# Side-chain substitutions in a minibinder against a PTS transporter subunit

The target is the PTS system transporter subunit IIABC from Bacillota, and the sequence used may be a single domain of it. Its binding site combines beta strands, nearby loops and part of a helix. The binder has 86 residues and meets the site with two helices and a loop.

Target sequence: MKNKYEDVAQLIIDGLGGKDNIIDLTHCMTRLRFILKDEKKVNADKLKSIDKVVGVNSTSTQYQVIIGNEVGVVFNAIINKGINTTGDIKSDIKTKIKKIVF

Starting binder: NYEGKISPETKEHLLELLETVEIMRKQGMATFKVIRDLVSIVVGKHGAEGFIKSISVVYNKHRKEISKRTFELILAAYKEVVRRMQ

Predicted complex (target, then binder):
């Protein structure tokens, strides 16, 4: 039996240009925060059509998919499909690189 | 001053709320139910006391990015959230 969050997760990945376009994923209180290889591969209209998605936003460093209350459940469904999660890449990259090297 | 009494975490979450509703409005995805649900998350985390004063402080610092309509919708949603708690 497939659950609906597995389907939502796959639709989000597809709308972001596929698994290979996704470098990293974190989340906050309401948003999935993606680091992408190429934002030109994003289909924003497709993303906004997905159940549980209530908006999208692009910053200079992140592509964000707004979920709301269920962000944690959707996040877990996405990482279960093999998407990397190492925390907030921009603010923590140097710290996490240090931990990995040491 | 009152701004100094608002924790950095609270300011961050209030700004995120304002920005999120603004984004949703611009994309035609803001319904009152969803705005209430988002406000409920913030109220649940930080409490209802001082919400209006705190979010007013954050809104006033970000009027360039956040429309007055967004702020007013959040206040309306907050009033409904508090009413349902009673």
């Amino acid at each position: 039996m497939k659950n609906k969050y597995e389907d939502v997760a796959q639709l989000i990945i597809d709308g972001l240009g596929g698994k290979d376009n996704i470098i990293d994923l974190t989340h906050c209180m309401t948003r999935l925060r993606f680091i992408l290889k190429d934002e030109k591969k994003v289909n924003a209209d497709k993303l906004k059509s997905i159940d549980k998605v209530v908006g999208v936003n692009s910053t200079s460093t992140q592509y964000q998919v707004i979920i709301g209350n269920e962000v944690g459940v959707v996040f877990n469904a996405i990482i279960n499909k093999g998407i990397n999660t190492t925390g907030d890449i921009k603010s923590d990259i140097k710290t996490k690189i240090k931990k990995i090297v040491f | 001053n009152y701004e100094g009494k608002i924790s950095p975490e609270t300011k961050e979450h209030l700004l995120e709320l304002l920005e999120t509703v603004e984004i949703m409005r611009k994309q035609g995805m803001a319904t009152f139910k969803v705005i209430r649900d988002l406000v409920s998350i913030v109220v649940g985390k930080h409490g209802a006391e001082g919400f209006i004063k705190s979010i007013s402080v954050v809104y006033n610092k970000h009027r360039k990015e956040i429309s007055k309509r967004t702020f007013e919708l959040i206040l309306a949603a907050y009033k409904e959230v508090v009413r349902r708690m009673q």

The target's strands supply R31, R33, V54 to N57 and I66. Its loops supply C28 to T30, V53, G68 and N69, and a helix adds K48. Both chains have an M29.

All structures and outcomes here are computational estimates, and none has been measured. Each binder mutant is compared with the reference, the best design so far, which is initially the starting binder. Substitutions carry forward only when a mutant becomes the reference.

1. E16I and M29L come together. Binder E16 lies against target C28 and hydrogen-bonds to T30, while binder M29 rests on target K48 and V54. The mutant ranks far worse, with no reliable placement on the target. Isoleucine cannot keep the hydrogen bond, but either substitution could be responsible.

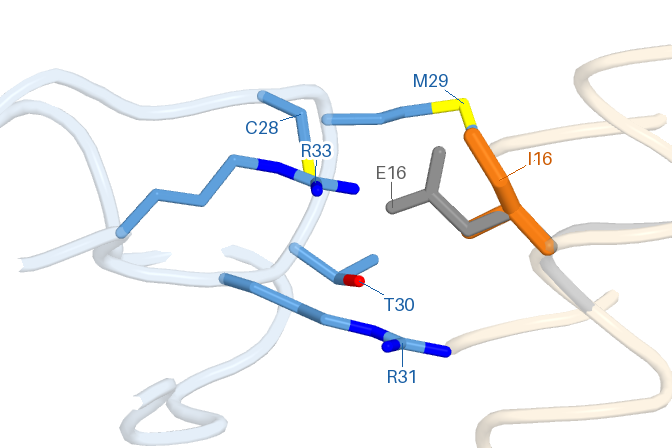
E16I is laid onto the reference pose, with the old side chain gray, the new one orange and target C28 to R31 and R33 blue. Here and below, any dashes link polar atoms that lie close in one sampled model; the text goes by what most predictions agree on, which may be fewer bonds.

2. E16A trims to a methyl group the helix 1 glutamate that touches target C28 and T30. It ranks far worse, and its position on the target is uncertain. As the only change, it suggests that glutamate's reach and polar tip matter beside this loop.

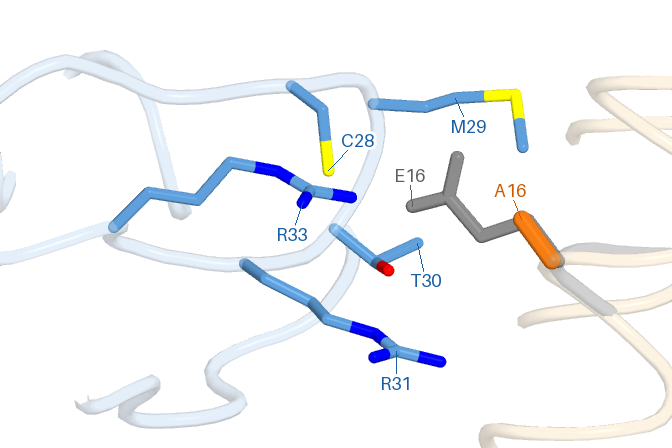
E16A is overlaid on the reference pose near target C28, T30, R31 and R33.

3. M29Y puts an aromatic ring in the binder's loop, where methionine lies against target K48 and V54. The ranking is far worse, and no dependable complex emerges. A flexible methionine may follow this surface more easily than a broad, rigid ring.

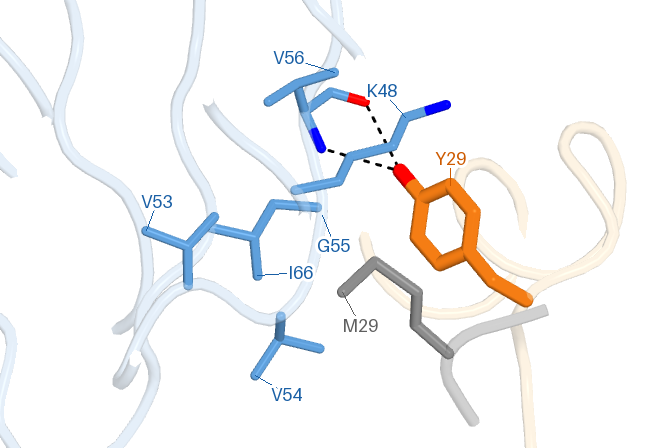
Binder M29Y is shown with target K48, V53 to V56 and I66.

4. E16Y exchanges the glutamate at target C28 and T30 for tyrosine. This mutant ranks far worse and has no trustworthy pose. Tyrosine is long and can hydrogen-bond, so the position probably needs something more specific, such as a negative charge near target R31 and R33.

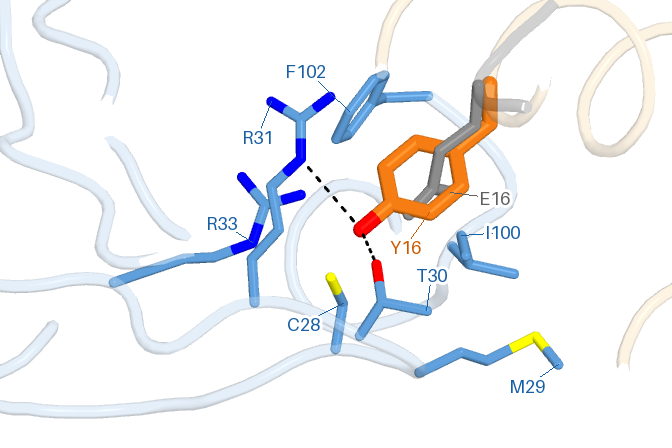
E16Y appears with target C28 to R31, R33, I100 and F102.

5. T20Q lengthens a helix 1 residue that hydrogen-bonds to target R31 and touches I66. The result ranks far worse, leaving the new contacts unclear. Glutamine is still polar, but its amide may sit too far out to replace the threonine hydroxyl.

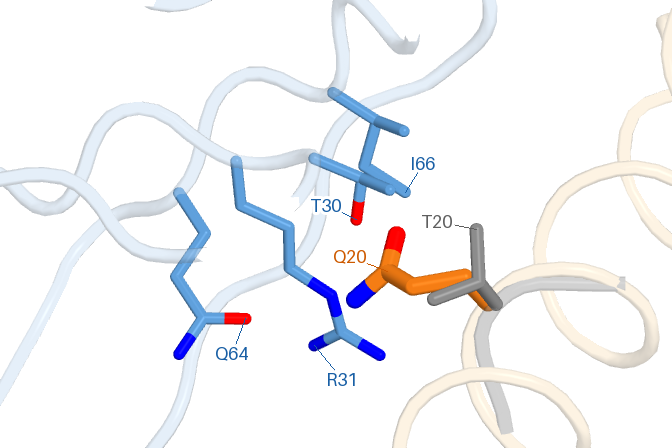
T20Q is placed on the reference pose among target T30, R31, Q64 and I66.

6. H13F and T20W alter the histidine resting on target M29 and the threonine beside target R31 and I66. Together they rank far worse, and the binder cannot be placed with confidence. Tryptophan may crowd a space suited to a short side chain, though its effect cannot be separated from that of H13F.

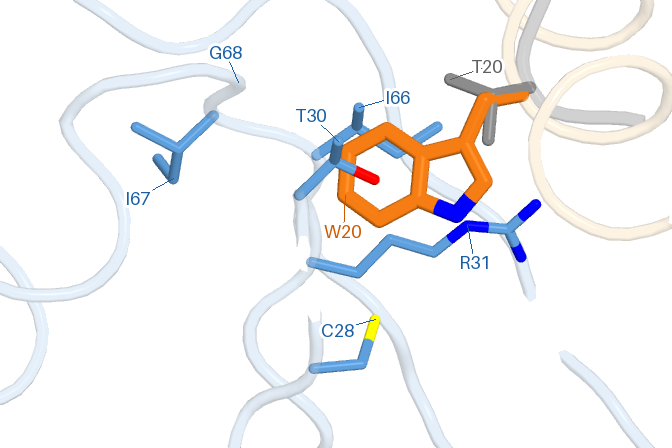
T20W is superimposed on the reference pose near target T30, R31 and I66.

7. E19Y accompanies M29I. Binder E19 only grazes target R31, and binder M29 contacts target K48 and V54. The pair ranks far worse, without a convincing bound arrangement. Losing a negative charge near the arginine, putting a shorter branched residue in the loop, or both could account for this.

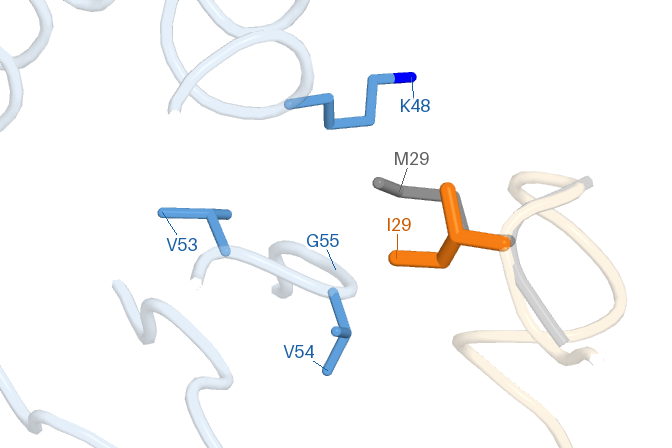
Binder M29I is laid onto the reference pose beside target K48 and V53 to G55.

8. T20S removes a methyl group beside target R31 and I66, and I41L moves the branch of a helix 2 residue touching target M29 and N69. The mutant ranks far better and becomes the reference. Binder S20 keeps the hydrogen bond to R31 but leaves I66, L41 retains the same partners, and E16 gains a hydrogen bond to the target T30 backbone. The helices may settle more comfortably against the loop, although neither substitution can be credited alone.

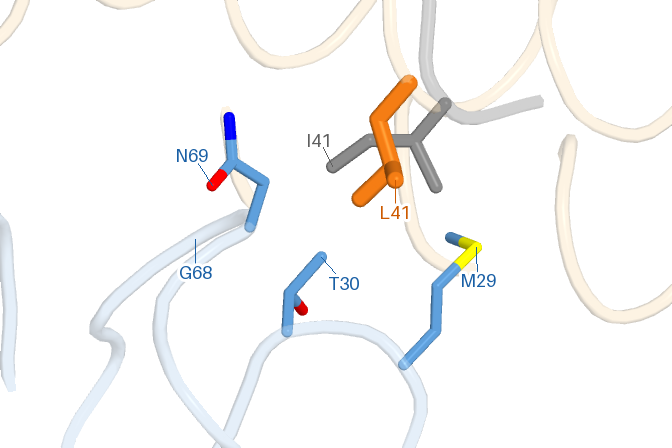
I41L is shown with target M29, T30, G68 and N69.

9. Q27V changes a helix 1 glutamine that lies against target K48 and V56 and hydrogen-bonds to the V56 backbone. It ranks far worse, and no reliable pose is found. Valine is short and nonpolar, so the likely cost is the lost link to the target strand.

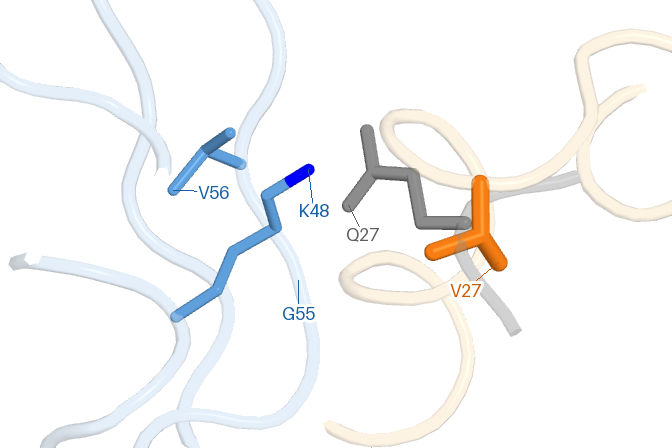
Q27V is overlaid on the reference pose by target K48, G55 and V56.

10. M24I replaces the helix 1 methionine that rests on target V54. This mutant ranks better and is the new reference. Binder I24 touches target I66 as well as V54, and binder E16 gains a salt bridge with target R33. The branched side chain appears to fit this hydrophobic patch more fully.

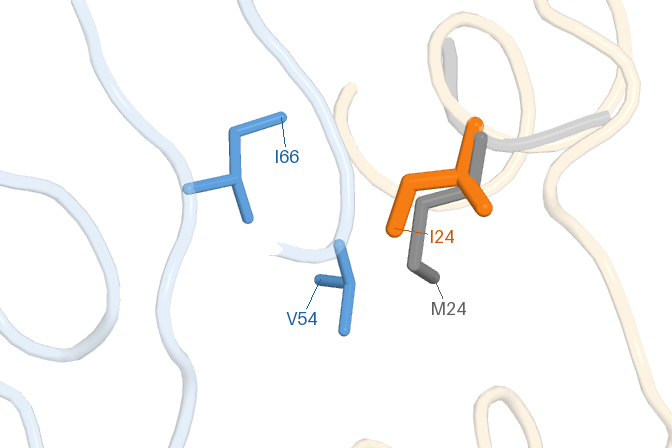
M24I appears beside target V54 and I66.

11. E16K is combined with Q27M. Binder E16 hydrogen-bonds to target T30 and pairs with R33, while binder Q27 touches target K48 and bonds to the V56 backbone. The combination ranks far worse, with its placement unresolved. Lysine probably repels the nearby arginines, and methionine lacks glutamine's amide, but their separate costs are unknown.

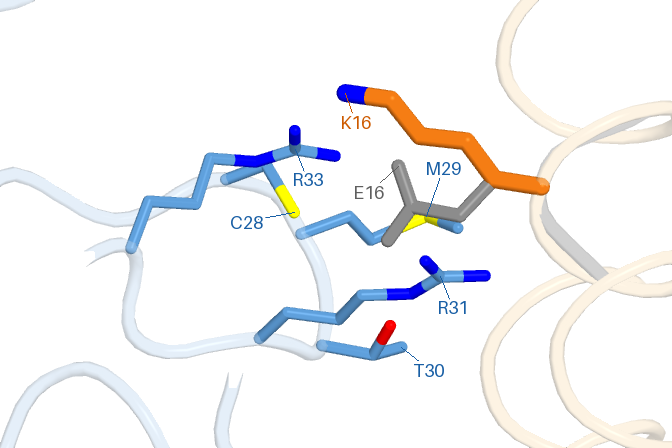
E16K is placed on the reference pose near target T30, R31 and R33.

12. S20N swaps the hydroxyl that hydrogen-bonds to target R31 for an amide. The mutant ranks far worse, and its contacts cannot be read reliably. Taken with T20Q, this suggests that a neutral amide suits the position poorly even on a shorter side chain.

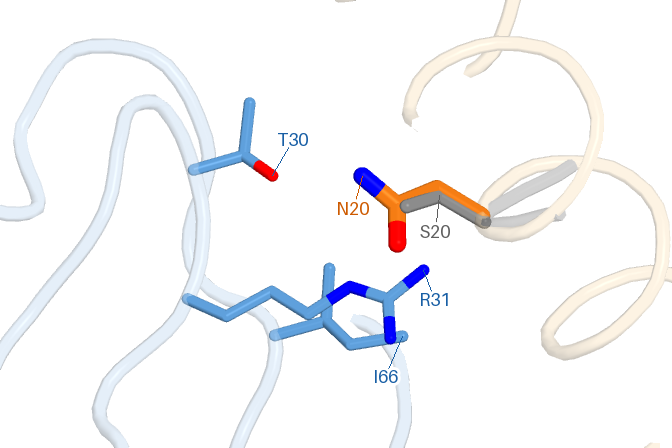
S20N is superimposed on the reference pose with target T30, R31 and I66.

13. S20D puts a carboxylate in place of the same hydroxyl facing target R31. It ranks better and takes over as the reference. Binder D20 forms a salt bridge with target R31, hydrogen-bonds to T30 and touches I66. Binder E19 also gains a salt bridge with R31. Aspartate and asparagine are nearly the same size, so charge is the likeliest reason for their different outcomes.

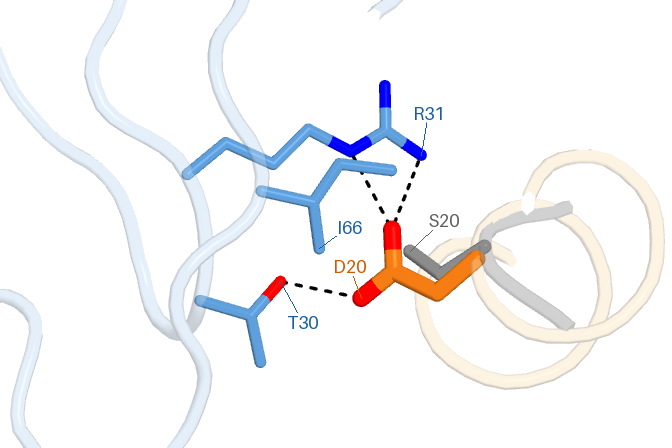
S20D is shown among target T30, R31 and I66.

14. E19L and I23V change the glutamate paired with target R31 and the isoleucine lying on target N57 and I66. The ranking is far worse, and the model gives no dependable complex. The missing charge, the shorter hydrophobic side chain, or both may be responsible.

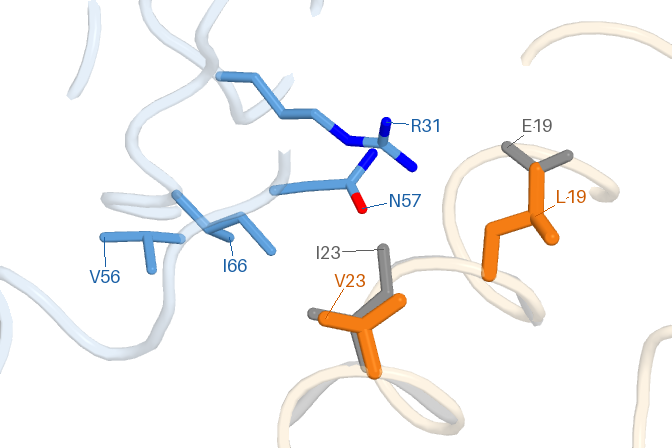
I23V and E19L are laid onto the reference pose near target R31, V56, N57 and I66.

15. V42M lengthens a helix 2 residue in contact with target M29. It ranks about the same, so the reference stays. Binder M42 still touches that methionine, while binder E16 loses a hydrogen bond to target T30. The longer side chain seems to be tolerated without finding a new partner.

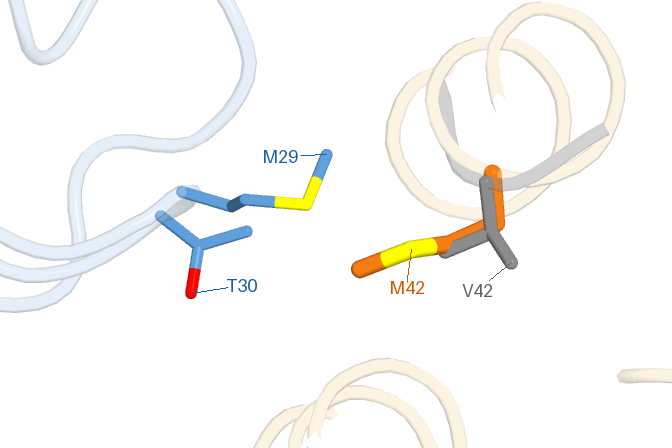
V42M appears with target M29 and T30.

16. Y2L and H13N alter a binder loop tyrosine with no consistent target contact and the histidine against target M29. The ranking is essentially unchanged, and neither substitution is kept. Binder L2 makes no lasting contact, and N13 still touches target M29. Binder E16 loses a salt bridge that the reference makes with target R31, and binder L41 loses contact with target M29. The contacts do not explain why these losses cost so little.

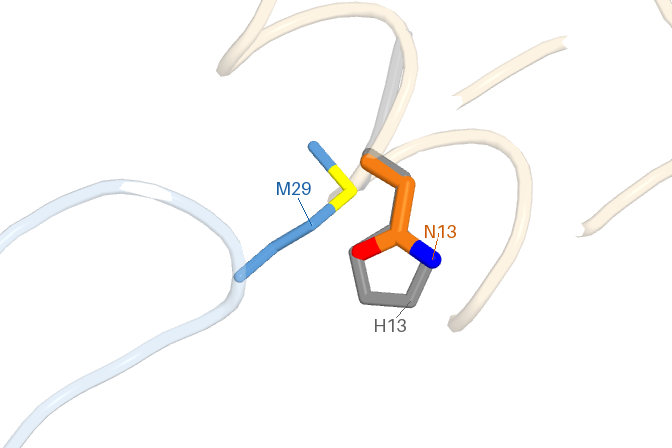
H13N is shown beside target M29.

The best design overall is mutant 13, which carries T20D, M24I and I41L relative to the starting binder. It ranks far better than the start, and its interface is predicted with confidence.

Final binder: NYEGKISPETKEHLLELLEDVEIIRKQGMATFKVIRDLVSLVVGKHGAEGFIKSISVVYNKHRKEISKRTFELILAAYKEVVRRMQ

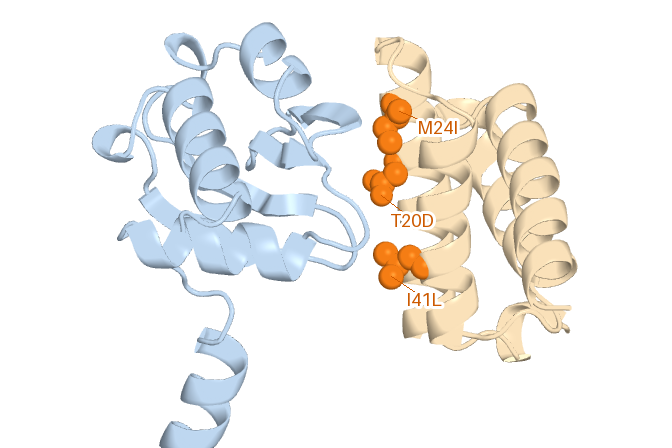
The whole final complex shows the target in pale blue and the binder in pale orange, with side chains that differ from the start as orange spheres.

The predictions favor a binder whose first helix presents acidic side chains to target T30, R31 and R33. Binder position 16 wants glutamate, which reaches both arginines and hydrogen-bonds to the threonine. Position 20 does best with aspartate, with serine a workable alternative, and binder E19 adds a salt bridge to target R31.

Along the strands, the favored design sets binder I23 against target N57 and I66, and binder I24 against target V54 and I66. Binder Q27 supplies an amide for the target V56 backbone, and binder M29 lies over target K48 and V54. On helix 2, hydrophobic V34, L38, L41 and V42 together cover target V54, T30, M29 and N69. Binder positions 2, 13 and 42 appear to allow some variation.

The predictions argue most clearly against losing the acid at binder position 16, or placing an amide at 20, valine at 27 or tyrosine at 29. Tryptophan at 20, uncharged residues at 19, valine at 23, methionine at 27 and branched residues at 29 also call for caution, although the evidence against them comes only from paired substitutions.